# Interface replacements in an antibody Fv against a putative omega amidase

The target was a putative amidohydrolase (omega amidase) from Bacillota.

Target sequence: MDKIKVAAVQMPTVADKMENVRAVKDYLDKLKDYKPDFVVLPEMFCCPYQTSNFPVYAEKDGGPVWTQLSEYARQYGIYLIGGSVPEKDDQGSVYNTSYIFDRQGKQTGKHRKVHLFDIDIIGGQNF

Starting Fv, with heavy (HC) and light (LC) chains each numbered sequentially: VH: EVQLQQSGAEIVRSGASVKLSCAASGFTLKKYFVHWVKQRPEQGLEWIGWIYPRSGNAAYAPKFQGKATMTADTSSNTAYLQLSRLTSEDTAVYFCNGDSVKGSQPHVEYWGQGTTLTVSS VL: DVLMTQTPLSLPVSLGDQASISCRSSQSLLDALGINYLEWYLQKPGQSPKLLIYKASNRASGVPDRFSGSGSGTDFTLKISRVEAEDLGVYYCFQTLHMPYTFGGGTKLEIK

Structure prediction before any mutation:
């Protein structure tokens, strides 16, 4: 039975979404000598964890955050569990979404939390 | 209906550069990784690299670093392979391949028909 | 680079024969999840390669069940249970675990 090496990243979150995404690279570089099979990012790693931020930071499936996570998985040859990110659909609903990428950067998993945020343009968030 | 259409055959002088194209129809190229593959006459296949058209990011086999430059234009649904400082060793057929960014089953990929490049002295 | 060695280089057959093509890699193509990153392609004269098998043993869509792939780690085999005229051409194995991705040298399946 082969061992599977897992690394869980703990990282602080700043207000700039893409700065958070770029910071992941620094952690992946530090992990090179460990040679993990899987790397796991934190929940909502790319935005401050306040529900009022989720609609502002949300992206459609395949957006910039998805793209950079896919490229990290490919570049580092790892299975990447992308923690979670805010995702929006075509109807404006926002989800807490985890994307899973294989070593080739292909998405092999996607999980939305059961509890969805309903976002009105005028209203606010609901729980 | 779904295809990758590659540009026509090229005859180019040694030392020059060439840019080959690979246009997708019937599907959206930015949902695919694009691979490029070289086949020299009476020889096997060589993987050049892949590009993700949505970001423009690419990875190259070490042999093709500095020789090949892959780009993509998602608005025209077209990927490109530029080859520089051509020599007779670049005479080959070049294929593009579209490989879905989603790892679903069954596996989905498409091949272009190939472009023949001839490098003359 | 991972070296992919195919044998034989040329495989003369009669129609209806079984054919067996070997591919050996210089490094394991088996990952920690038990997935083998090995593909088989057929290239007919004047055509682009066509995917036959992915992940060592899964037939691609539209590929007849007379094609089967087997093996794991460093040793892989493609079998054709009954060769037909449309099966003639050059067969390549291809690994996609280790960068750069590499092809085998090819096996030409041809009529005796």
């Amino acid at each position: 039975m082969d061992k599977i090496k897992v690394a869980a990243v703990q990282m602080p979150t700043v207000a700039d979404k893409m700065e958070n995404v770029r910071a992941v690279k620094d952690y992946l570089d530090k992990l090179k000598d460990y040679k993990p099979d899987f790397v796991v990012l934190p929940e909502m790693f790319c935005c401050p964890y306040q529900t009022s931020n989720f609609p502002v930071y949300a992206e459609k499936d395949g957006g910039p955050v998805w793209t950079q996570l896919s490229e990290y998985a490919r570049q580092y040859g790892i299975y990447l569990i992308g923690g979670s990110v805010p995702e929006k659909d075509d109807q404006g609903s926002v989800y807490n979404t985890s994307y899973i990428f294989d070593r080739q950067g292909k998405q092999t998993g996607k999980h939305r939390k059961v509890h969805l945020f309903d976002i009105d343009i005028i209203g606010g968030q609901n729980f | 209906e779904v295809q990758l259409q590659q540009s026509g055959a090229e005859i180019v002088r040694s030392g020059a550069s060439v840019k080959l194209s690979c246009a997708a129809s019937g599907f959206t190229l930015k949902k695919y990784f694009v691979h490029w593959v070289k086949q020299r006459p009476e020889q096997g296949l060589e993987w050049i690299g892949w590009i993700y058209p949505r970001s423009g990011n690419a990875a190259y086999a070490p042999k093709f670093q500095g020789k090949a430059t892959m780009t993509a234009d998602t608005s025209s649904n077209t990927a490109y392979l530029q080859l520089s400082r051509l020599t007779s060793e670049d005479t080959a057929v070049y294929f593009c391949n579209g490989d879905s960014v989603k790892g679903s089953q069954p596996h989905v990929e498409y091949w272009g028909q190939g472009t023949t490049l001839t490098v003359s002295s | 680079d991972v070296l992919m060695t195919q044998t034989p280089l040329s495989l003369p057959v009669s129609l209806g024969d079984q054919a067996s093509i070997s591919c050996r890699s210089s490094q394991s193509l088996l990952d920690a999840l038990g997935i083998n990153y090995l593909e088989w392609y057929l290239q007919k004269p004047g055509q682009s390669p066509k995917l036959l098998i992915y992940k060592a043993s899964n037939r691609a869509s539209g590929v007849p069940d007379r094609f089967s792939g087997s093996g794991s780690g460093t040793d892989f085999t493609l079998k054709i249970s009954r060769v037909e005229a449309e099966d003639l051409g050059v067969y390549y194995c291809f690994q996609t675990l280790h960068m750069p991705y590499t092809f085998g040298g090819g096996t030409k399946l041809e009529i005796k």

All structures and all gains or losses in binding were computed, and none was checked by experiment.

## CDR-H3 and the target strand

The variant HC G103Q ranked far lower than the starting design. The glycine backbone had hydrogen-bonded to the backbone of target Q107, whereas the variant could not be placed reliably on the target. A long side chain probably did not fit where the main chains approached so closely.

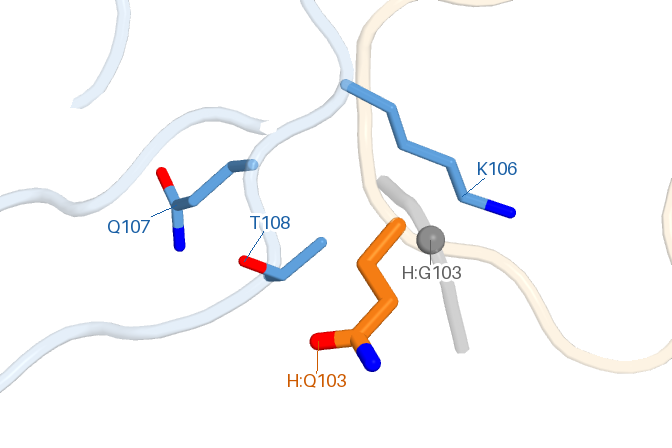
HC G103Q is shown with target K106, Q107 and T108, with the old side chain gray, the new one orange and target residues blue. In every panel, a dashed line is a polar contact in that particular model; the text counts only contacts that most of the models share.

For HC D99G, the predicted effect was strongly negative. The aspartate had formed a salt bridge with target K106, and no dependable complex emerged without it. Glycine removed the complementary charge and may also have loosened the loop. The starting sequence remained the working design.

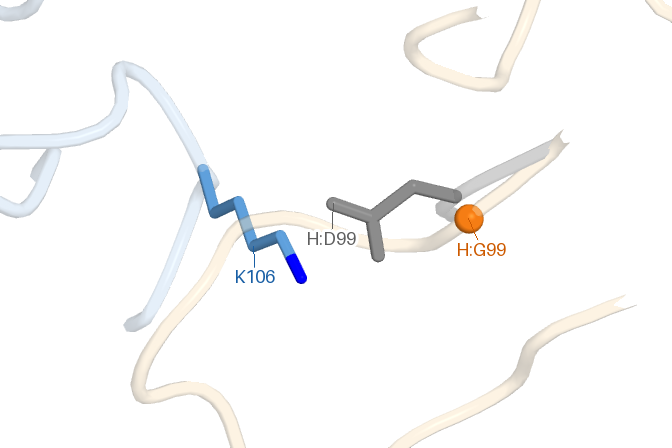
HC D99G is overlaid on the earlier design's pose beside target K106.

## CDR-H2 at the target helix, and CDR-L1

Combining HC Y52F in CDR-H2 with LC L33I in CDR-L1 gave a variant that underperformed in silico. HC Y52 had rested against target W66 and T67, while phenylalanine lay against T67 and E71. LC I33 kept the leucine's contacts with target F38 and Y79 and added I4. Elsewhere, HC F33 lost target G105, and HC R54 no longer lay against target G62. Neither replacement could be blamed alone.

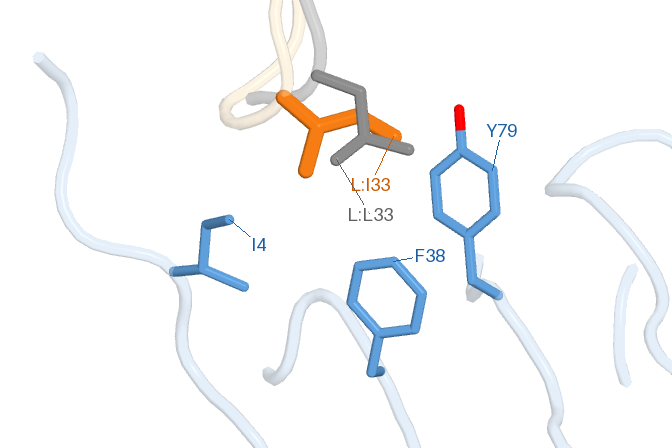
LC L33I is shown with target I4, F38 and Y79.

HC Y52H outperformed the working design in silico by a wide margin. Histidine traded the tyrosine's contacts with target W66 and T67 for S70 and E71, and hydrogen-bonded to S70. Nearby, HC R54 reached target W66, HC S55 settled against target E71, and HC N57 exchanged E71 for a backbone hydrogen bond with target R74. A smaller ring with hydrogen-bonding nitrogens appeared to suit this polar helix face. The variant became the working design.

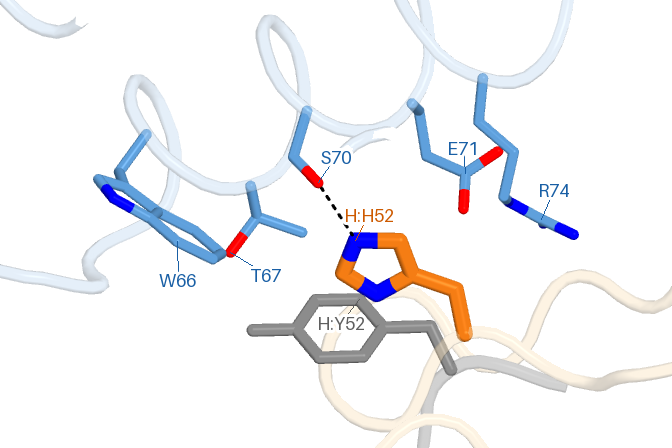
HC Y52H is shown with target W66, T67, S70, E71 and R74.

## The CDR3 loops

With HC V101F in CDR-H3 and LC Y101Q in CDR-L3, the Fv was less likely to bind, by the model. Phenylalanine preserved the valine's contact with target W66 and its main-chain bond to Q107, and LC residue 101 only grazed target Q104 in either form. The contacts did not explain the decline.

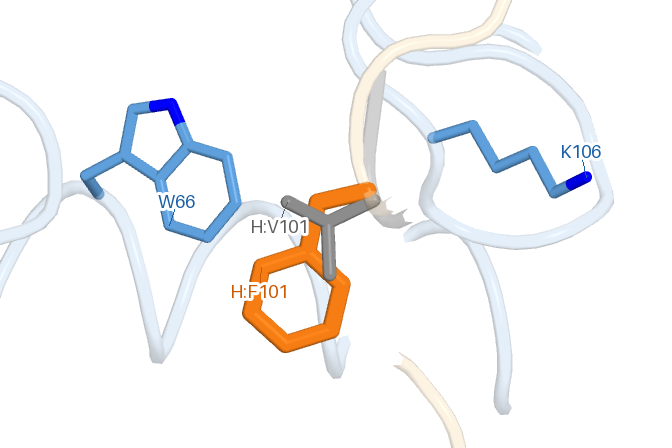
HC V101F is shown with target W66 and K106.

HC S100Y, in CDR-H3, ranked lower than the working design. Serine had only brushed target K106, whereas tyrosine made a backbone hydrogen bond to it, and CDR-H2 gained contacts with target T67 and E71. However, HC F33, W50 and R54 lost target K106, Q104 and W66, respectively. The bulky ring may have shifted the interface at a net cost.

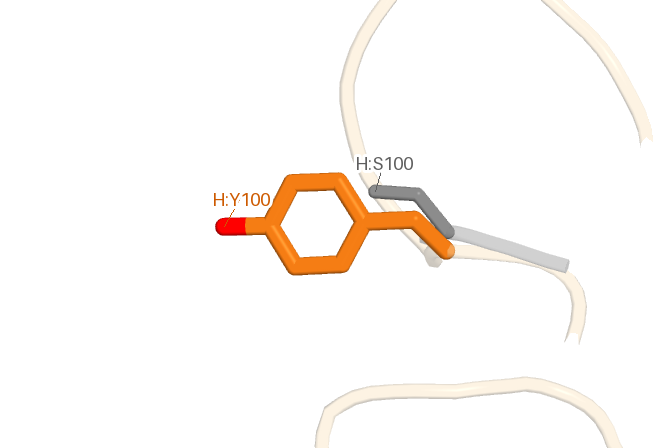
HC S100Y is shown with no target residue near enough to draw.

## CDR-H1, CDR-H2 and the wider interface

The predicted effect of HC F33N in CDR-H1 with HC R54T in CDR-H2 was strongly negative. Phenylalanine had lain against target R74, G105 and K106, while arginine had hydrogen-bonded to the target G62 backbone and stretched along W66 and T67. The variant had no trustworthy binding orientation, perhaps because the shorter polar side chains could not cover these surfaces.

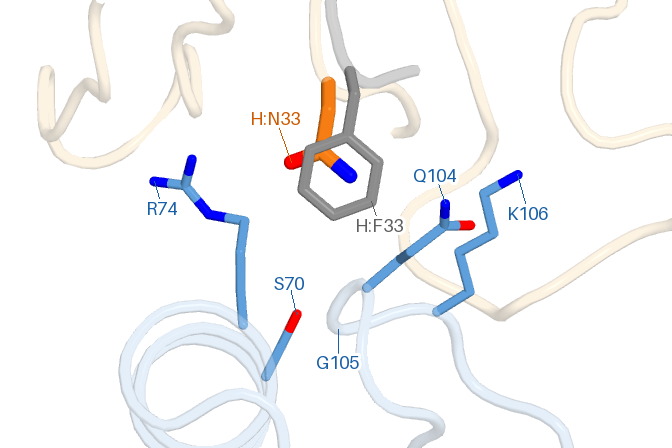
HC F33N is overlaid on the earlier design's pose with target S70, R74, Q104, G105 and K106.

HC R54K paired with LC Y37F in CDR-L1 underperformed badly in silico. Lysine kept the charge but lacked the guanidinium group of the arginine that had bonded to target G62, and phenylalanine lacked the hydroxyl for bonding to target Y79. No reliable complex was predicted, suggesting that at least one of these polar groups mattered.

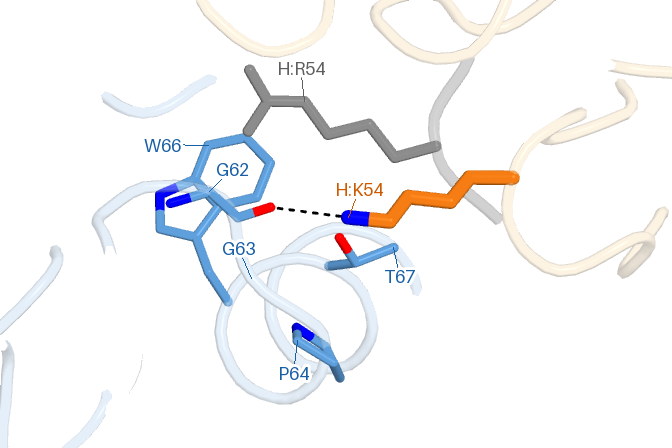
HC R54K is shown with target G62, G63, P64, W66 and T67.

A variant carrying HC F33Y and HC R54I ranked far lower. Tyrosine stayed against target R74 and hydrogen-bonded to S70, but gave up G105 and K106. Meanwhile HC H52 lost its hold on target S70, so the new hydroxyl may have competed with it. Isoleucine retained only target T67 from the arginine's contacts. New hydrogen bonds from HC N57 and S100 did not appear to compensate.

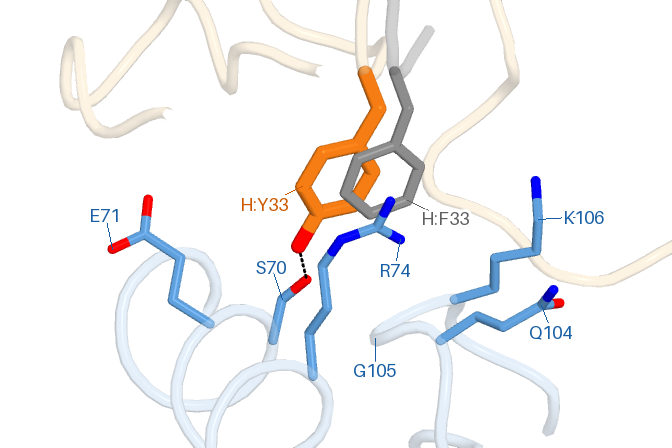
HC F33Y is shown with target S70, E71, R74, Q104, G105 and K106.

By the model, HC H52A was much less likely to bind. Alanine lost the histidine's hydrogen bond to target S70 and scarcely reached E71, and HC N57 switched from target R74 back to E71. The earlier gain therefore seemed to depend on histidine itself, beyond the mere removal of tyrosine's bulk. The working design still carried only HC Y52H.

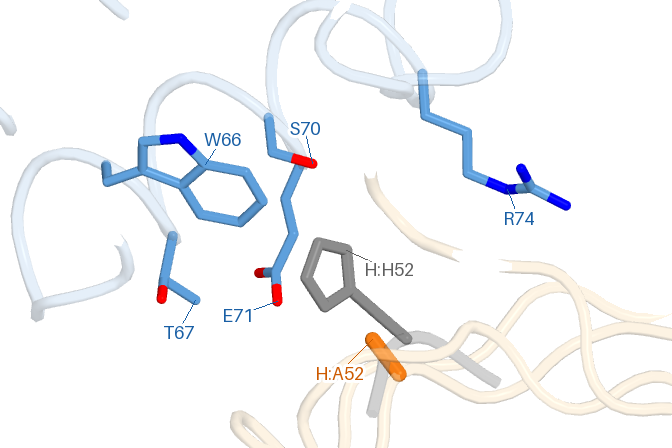
HC H52A is shown with target W66, T67, S70, E71 and R74.

## The light-chain loops and CDR-H3

HC D99S with LC D31E in CDR-L1 had a negative predicted effect. Serine lost the salt bridge to target K106 and found no lasting partner. Glutamate preserved the aspartate's hydrogen bond to target Y79 and salt bridge with R103, and also leaned against Y79. Given the result for HC D99G, the missing heavy-chain charge was the likelier cause.

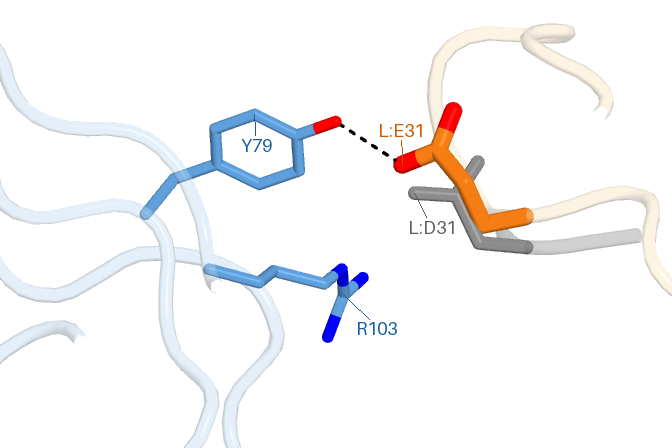
LC D31E is shown with target Y79 and R103.

Together, LC G34F in CDR-L1 and LC T96I in CDR-L3 ranked far lower than the working design. Phenylalanine pressed against target M1, which glycine had hardly reached. Isoleucine kept the backbone hydrogen bond to target Q104 but replaced the threonine's side-chain bond with nonpolar contact. Heavy-chain contacts also rearranged, with HC H52 fitting less closely against target S70, so the cost may have arisen away from the replaced sites.

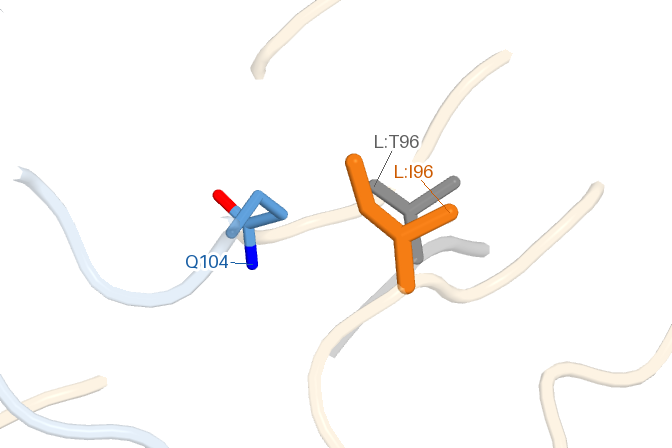
LC T96I is shown with target Q104.

The predicted effect of LC G34R was roughly neutral. Glycine had been at the fringe of target M1, and arginine made no persistent contact, probably remaining exposed to solvent. The replacement was not carried forward.

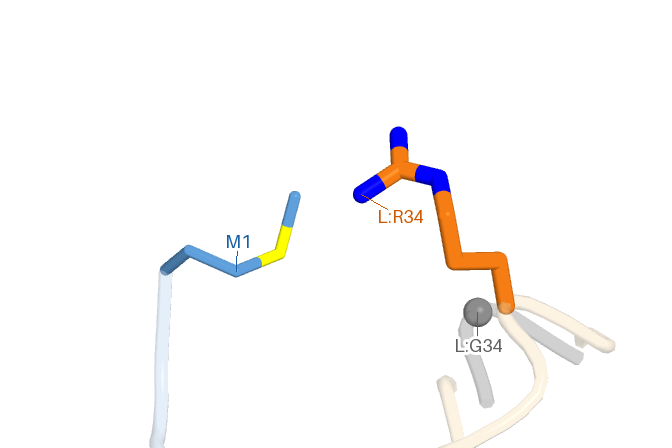
LC G34R is shown with target M1.

HC G103A combined with LC T96I outperformed the working design in silico and took its place. Alanine kept the main-chain bond to target Q107 and added contact with T108, suggesting room for a methyl group where glutamine had fared poorly. Isoleucine again lay against target Q104 with its backbone bond intact, and LC L33 gained target I4. Neither replacement was tested alone, so the credit could not be divided. The result did hint that LC G34F had been the liability in the earlier pair.

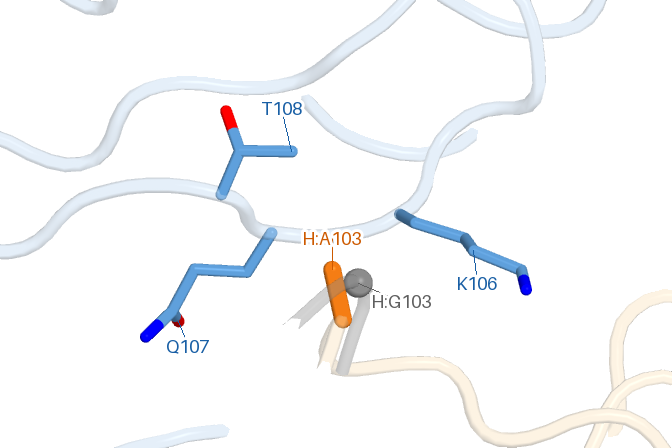
HC G103A is shown with target K106, Q107 and T108.

HC H107D in CDR-H3 with LC D31N made binding far less likely, by the model. Histidine had only skimmed target K106, whereas LC D31 had hydrogen-bonded to target Y79 and formed a salt bridge with R103. The variant could not be positioned with confidence. Neutralizing LC D31 was a plausible cause, although the new acid in CDR-H3 could have contributed.

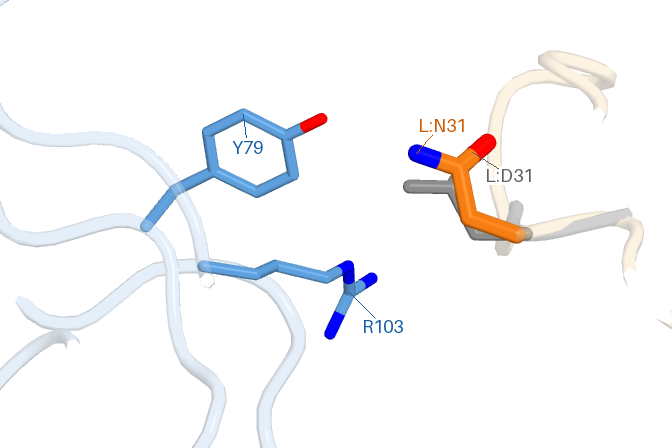
LC D31N is overlaid on the earlier design's pose with target Y79 and R103.

## The whole interface

The best design carried HC Y52H, HC G103A and LC T96I. It ranked far higher than the starting design, and its interface was predicted with confidence.

Final sequence: VH: EVQLQQSGAEIVRSGASVKLSCAASGFTLKKYFVHWVKQRPEQGLEWIGWIHPRSGNAAYAPKFQGKATMTADTSSNTAYLQLSRLTSEDTAVYFCNGDSVKASQPHVEYWGQGTTLTVSS VL: DVLMTQTPLSLPVSLGDQASISCRSSQSLLDALGINYLEWYLQKPGQSPKLLIYKASNRASGVPDRFSGSGSGTDFTLKISRVEAEDLGVYYCFQILHMPYTFGGGTKLEIK

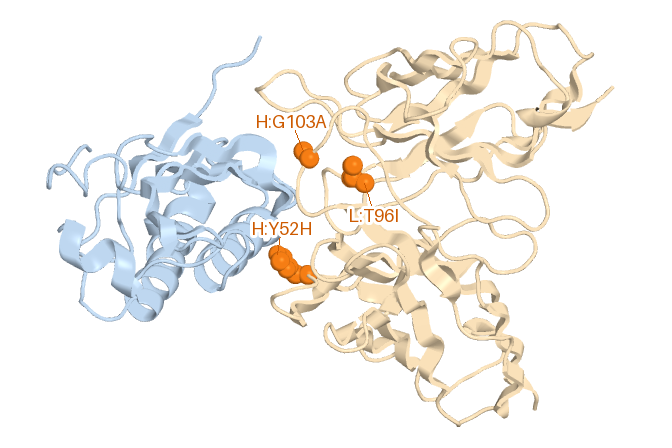
The final complex is shown with the target pale blue, the binder pale orange and side chains that differ from the start as orange spheres.

At the target helix, the predictions favored histidine at HC 52, hydrogen-bonded to target S70, over tyrosine or alanine. They also favored keeping phenylalanine at HC 33, against target R74, G105 and K106, and arginine at HC 54, reaching the target G62 backbone, although both were changed only in paired replacements.

Along the target strand, they favored an acid at HC 99 opposite target K106, and main-chain bonds from HC 101 and 103 to target Q107. Compact side chains suited this loop: serine at HC 100, valine at HC 101, and alanine or glycine at HC 103.

On the light chain, where this evidence came from pairs, the favored arrangement was an acid at LC 31 for target R103, leucine at LC 33 on the hydrophobic patch of target I4, F38 and Y79, and a tyrosine hydroxyl at LC 37 for target Y79. Isoleucine at LC 96 was accommodated against target Q104.

The predictions argued against removing either acid, shrinking HC 52 to alanine, or placing large side chains at HC 100 or 103. Even conservative exchanges could be costly, and a new contact often brought no predicted benefit when established ones were lost.